# Reshaping a minibinder against a thioesterase domain

The binder covers a patch of its target where helices, strands and loops meet, mixing nonpolar side chains, acidic groups and exposed backbone. The target is a thioesterase domain-containing protein from Actinomycetota, possibly a single domain of it, and the binder is a 94-residue minibinder. Every structure and binding effect here is computed, not measured.

Target sequence: MMGNGFGTGFEKTVGMDFPEMTADRTVVTCEITPDLLQAYGIVHGGVYCSLVETAASIGAAVWYGDRGNVVGVANHTNFLRAIGSGTVTATATPIHRGRTQQLWLVTVTDDAGRDIARGEVRLTNLPAGDGGPQGGDGQAPAPEQTGSA

Starting binder: SRPPRPGERLNPDLGFAASMVGPTLTVEAFDENGDLLVELTFKAPGKMDLAETMAMKKEILRRLREALKGKRPTLEELEAEARRIAEAVIKEFQ

The predicted pose of the binder on its target:
């Protein structure tokens, strides 16, 4: 069950599936179960924030490839429609892919293709051999990345 | 830029990416400018969760980076090495 930085327990707990993971487009789907609803019976906004973050992070990591790791640094998600059931689809496409940062657009749609939420995620690229925080740890394994991006 | 000629030695510091659409894994190699040199497709192992999928892709890229670091392969050599590595890793994850 334990994995690397992707697909640990959270994505499985929410019920995410990943039909497409490419550099130019990432698709994440999620069936709305009662466990995802807030107290008044509509999908909790945090579910959309997590779908937006996950879809963008996968696309950014696929595009960056073997150059290093990518970490999210900001997530701005707008909630456009309330729903209580069905399947939602988060589709991530790039806005900007630069040397140090990426910006990805994510649109969340329902079964009818209506916009449910829309977000943008800014991520920072951490080149291989950089290992996250800037050096100075001597013999330690490469550190996990920080939020300093 | 122009595609490499047959037999031409590529510049070092190649880039690599791996992506997946349904059961299809695609492995790509890029030159120093980010232009596509090689694109290979494979059938991914069945019954993998996200963590296993990303681990397999990461291992393919890790081995490609190590095998080709500082090398100047021809396009044919690059394609052969990428195929060999991807097939080996896929088999290990089955």

In the starting model, binder M20 and G22 form backbone hydrogen bonds with target M21 and P19. From the binder's first helix, L50, M54 and L61 reach the target, with L50 resting against its F6, E11, F18 and I58. Each variant makes one swap in the incumbent, the best design so far, and is compared with it.

## M54Y

Binder M54, on the first helix, lies against target F6. Does M54Y sacrifice binding strength?

Yes, predicted strength falls, and the starting design stays. The binder settles differently, with the tyrosine only grazing target I58 and missing F6. A rigid ring may fit this spot less well than flexible methionine.

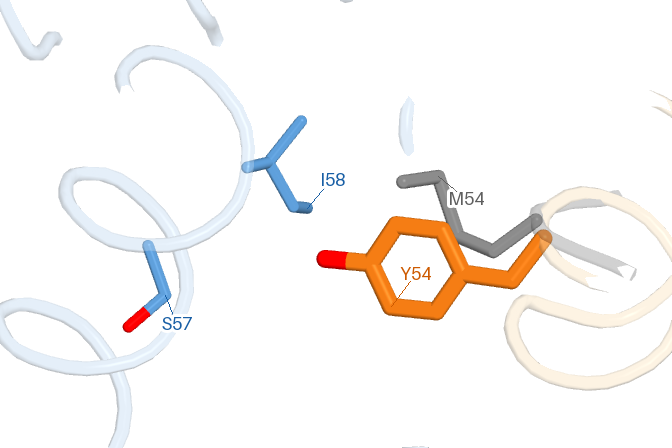
M54Y near target S57 and I58, with the old side chain in gray (overlaid on the new pose), the new one in orange and target residues in blue. In every panel, a dashed line is a polar contact in that particular model; a bond that most other predictions lack is treated as absent in the text.

## R65Q

Farther along that helix, binder R65 brushes target D66. Can the R65Q variant out-bind the incumbent?

No, it is predicted to fall far short and is dropped. The model cannot place this variant on the target with confidence, so there are no new contacts to interpret. Losing a positive charge near acidic D66 is a possible cause.

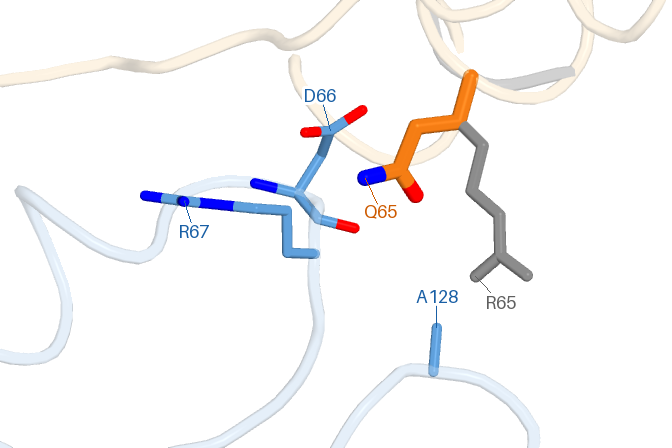
R65Q, laid onto the earlier design's pose, with target D66, R67 and A128.

## T53M

Binder T53, also on the first helix, makes only slight contact with target M21. Compared with the incumbent, does the T53M version bind better?

Yes, predicted binding improves, and this variant becomes the incumbent. The binder repositions, and its M53 lies against target F18 and M21. The longer, nonpolar side chain probably reaches a hydrophobic surface that threonine leaves mostly uncovered.

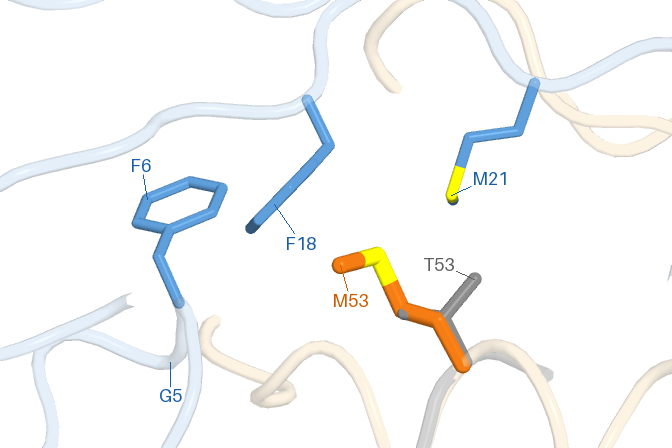
T53M with target F6, F18 and M21, the old binder overlaid on the new pose.

## L50M

In the new incumbent, the binder's helical L50 nestles against target E11, F18 and I58. Would L50M compromise the binder's hold?

Yes, the modelled hold is far weaker, so leucine stays. Methionine keeps those neighbours and adds target M2, so the contacts alone do not explain the loss. Leucine's branched shape may fit better, or the more flexible methionine may cost more to hold still.

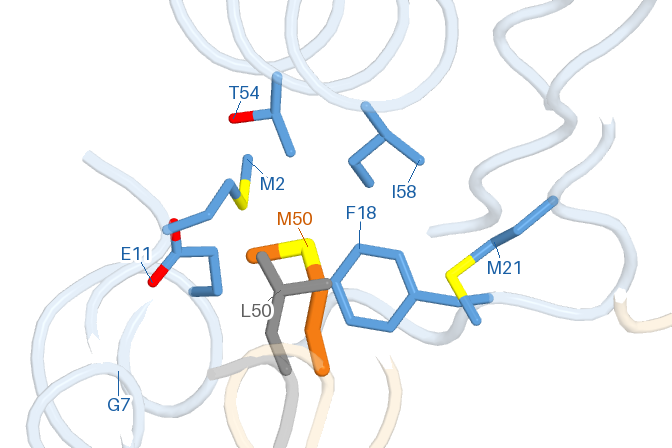
L50M among target M2, E11, F18 and I58.

## K57F

Binder K57, a helical turn beyond M53, skims target M21 and V62. Which direction does binding move with K57F?

Sharply upward in the prediction, and the incumbent now carries T53M/K57F. Phenylalanine presses against both target residues. As the binder resettles, its L61 gains contact with target G65, while its M20 stops packing against target M21. The likely benefit is that a hydrophobic group replaces a charge beside two nonpolar side chains.

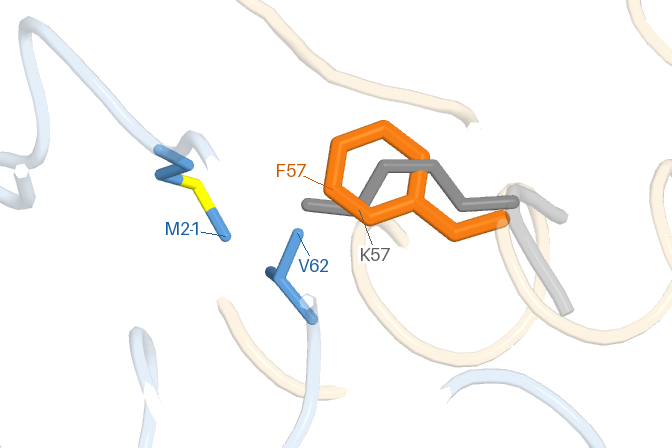
K57F beside target M21 and V62.

## G15R

Binder G15, in the first strand, has no consistent contact with the target. What verdict does G15R earn?

Neutral: computed binding is about flat, and glycine stays. The binder moves, the arginine meets the similarly charged target R67, and binder K58 loses its hydrogen bond to the backbone of target G68. Repulsion and the lost bond may offset the added packing.

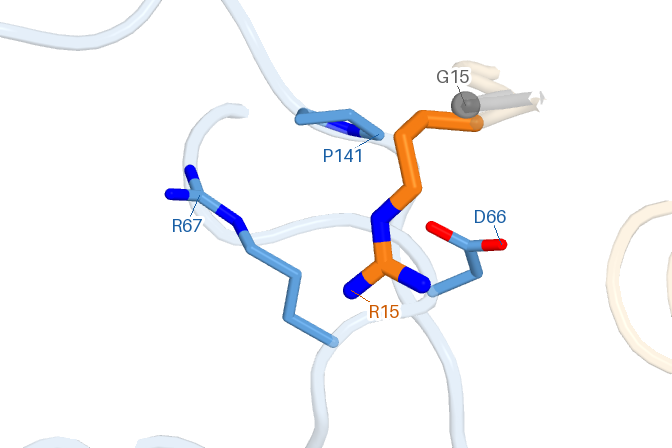
G15R with target D66, R67 and P141, the old binder overlaid on the new pose.

## R65K

In the current incumbent, binder R65 rests on target D66 and forms a salt bridge with it. Does R65K give up binding strength?

No, predicted strength is roughly preserved, though the incumbent keeps arginine. In an adjusted pose, lysine still lies against D66 but lacks the salt bridge. Alongside R65Q, this suggests that positive charge matters more than that particular bridge, although glutamine is tested only in the starting design.

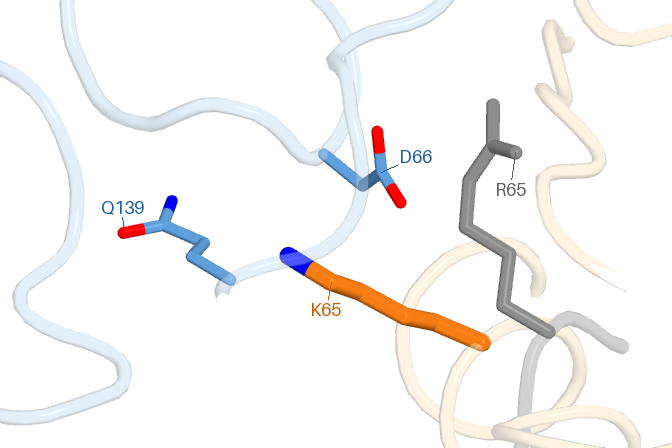
R65K with target D66 and Q139.

## S19T

Binder S19, in the first strand, sits against target T22. Can the S19T variant bind more tightly than the incumbent?

No, the prediction is about a tie, and serine stays. Threonine touches the same target residue. It keeps the hydroxyl and generally suits strands, but its extra methyl group seems to add little here.

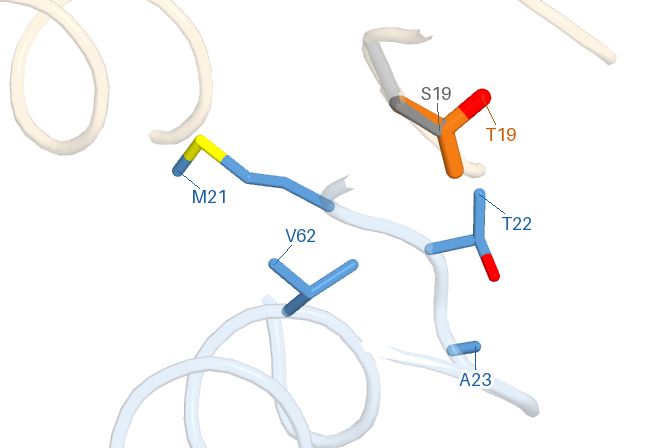
S19T near target M21, T22 and A23.

## R62H

Binder R62, on the first helix, only just reaches target D66. Set beside the incumbent, does the R62H version show improved binding?

No, computed binding is on a par, and the swap is not kept. The binder's placement changes, yet histidine's contact with D66 is similarly faint. This position probably contributes little with either side chain.

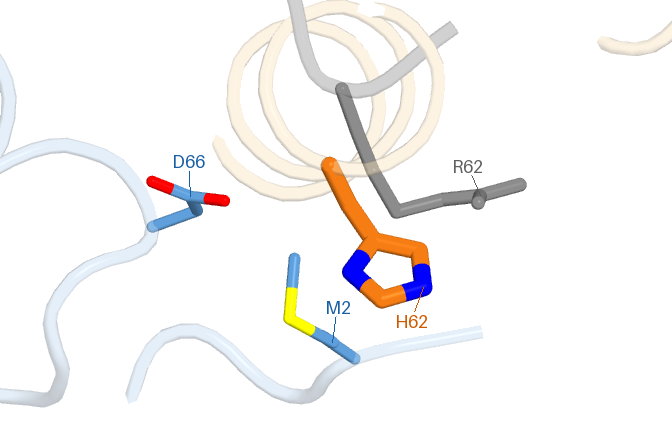
R62H with target M2 and D66.

## F57I

The ring of binder F57 covers target M21 and V62. Would F57I loosen the binder's hold?

Probably not: the expected hold is about the same, and phenylalanine stays. Isoleucine touches those residues only lightly, but the binder shifts and its L50 gains contact with target M21. An aromatic ring appears dispensable, perhaps because neighbouring packing compensates for a smaller hydrophobic group.

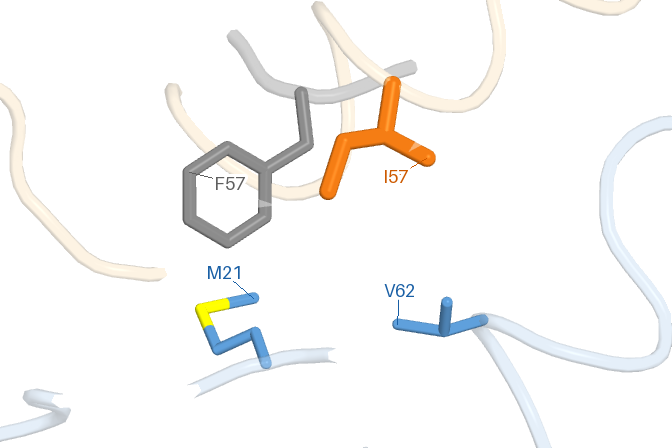
F57I beside target M21 and V62.

## V21I

Binder V21, in the first strand, leans on target E20. Which way does V21I move binding?

Hardly anywhere in the prediction, so valine remains. Isoleucine keeps the contact with E20 and also reaches target T22. Both are polar, so a little more hydrocarbon against them may bring scant reward.

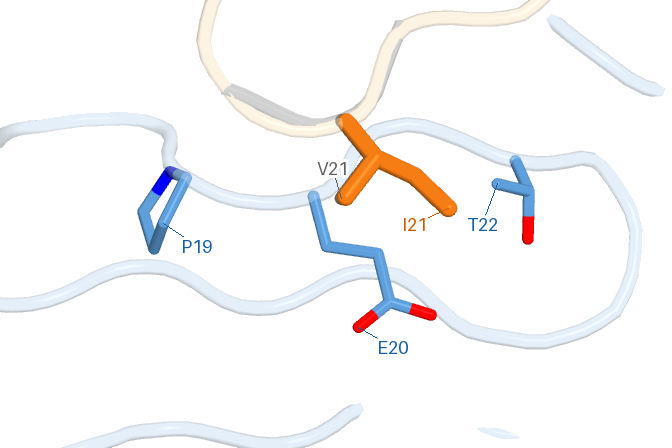
V21I with target P19, E20 and T22, the old binder overlaid on the new pose.

## F57R

Binder F57 still lies across target M21 and V62. What is the verdict on F57R?

Unfavourable: predicted binding goes down, and the incumbent stands. Arginine keeps contact with V62 but loses M21, although binder M20 regains its packing there. With lysine and arginine both faring worse than phenylalanine, and isoleucine matching it, this site seems to prefer a nonpolar side chain to a positive one.

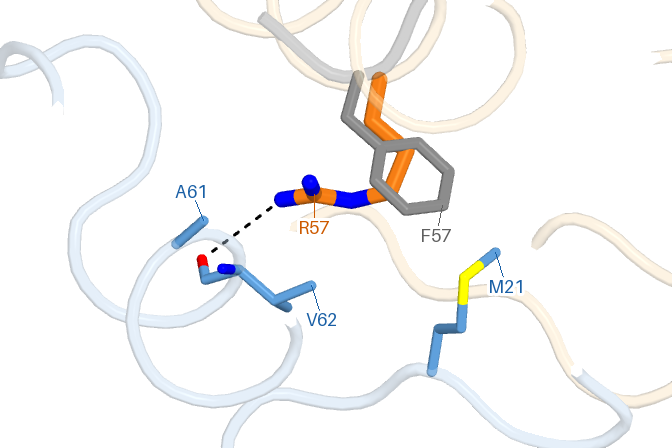
F57R with target M21, A61 and V62.

## F93M

Binder F93, on the second helix, makes no lasting contact with the target. Does F93M cost binding strength?

No, modelled strength is essentially unchanged, and the swap is left behind. The binder sits somewhat differently, but methionine finds no stable partner either, presumably because the position lies outside the interface.

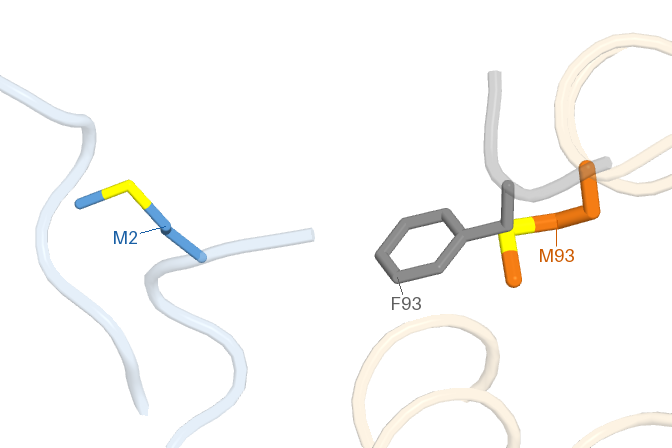
F93M with target M2.

## M54Y in the T53M/K57F design

Binder M54 now has different neighbours than at the start: target M21, A61 and V62. In this setting, can the M54Y variant out-bind the incumbent?

No, it falls far short in the prediction, and methionine stays. The binder is displaced, and of those neighbours tyrosine retains only A61. Its showing in both settings suggests that a bulky, hydroxyl-tipped ring cannot follow the nonpolar surface as methionine does.

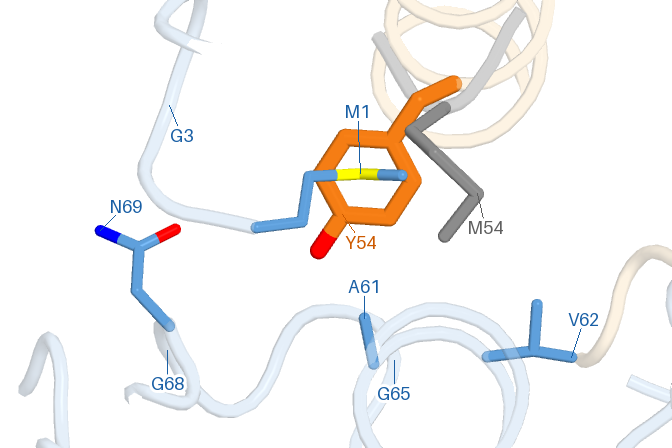
M54Y near target A61, V62, G65, G68 and N69.

## F93W

Binder F93, near the end of the chain, remains without a regular partner on the target. Does the F93W version improve on the incumbent's binding?

No, the two are predicted to be about level, and phenylalanine stays. The pose changes, but even the larger tryptophan forms no persistent contact, which again suggests a position with little part in binding.

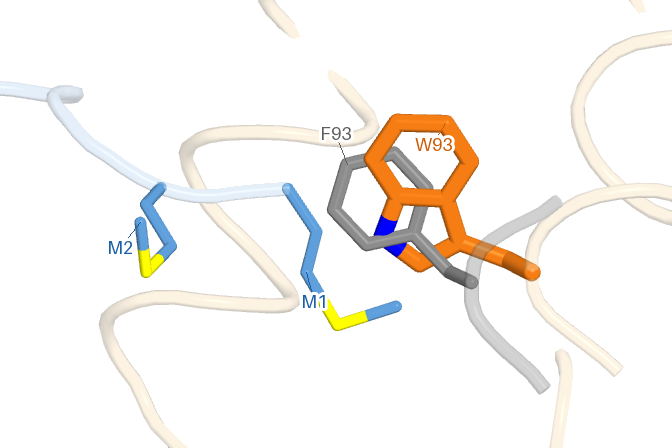
F93W with target M1 and M2.

## What this target wants from a binder

The best design overall is T53M/K57F. It is predicted to bind far better than the start, and its interface is modelled with confidence.

Final binder: SRPPRPGERLNPDLGFAASMVGPTLTVEAFDENGDLLVELTFKAPGKMDLAEMMAMFKEILRRLREALKGKRPTLEELEAEARRIAEAVIKEFQ

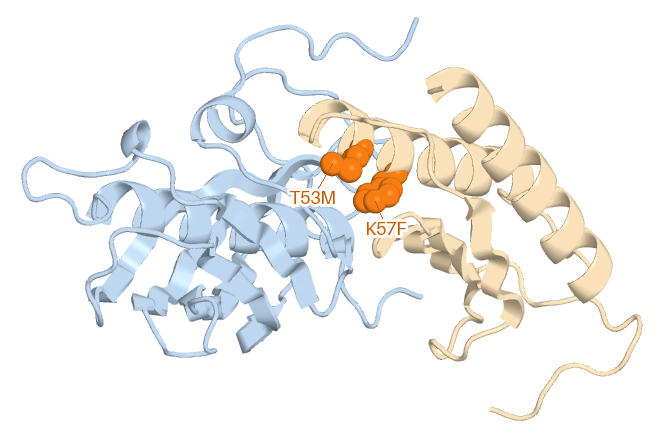
The final complex, with the target in pale blue, the binder in pale orange and the T53M/K57F side chains as orange spheres.

The predictions favor a hydrophobic face on the binder's first helix. Leucine at 50 meets target E11, F18 and I58, and methionine at 53 covers target F18 and M21. Methionine at 54 fits against target M21, A61 and V62. Position 57, over target M21 and V62, does best with a nonpolar residue, either phenylalanine or isoleucine.

Polar contacts flank this face. On one side, binder M20 and G22 pair through their backbones with target M21 and P19. On the other, binder K58 hydrogen-bonds to the backbone of target G65 and G68, and binder L61 rests on target G65 and D66. A positive side chain at binder position 65, arginine or lysine, is favored beside target D66.

The predictions argue against methionine at binder position 50, tyrosine at 54, a positive charge at 57 and glutamine at 65. The swaps tried at 15, 19, 21, 62 and 93 leave computed binding about where it is, even when they add a contact.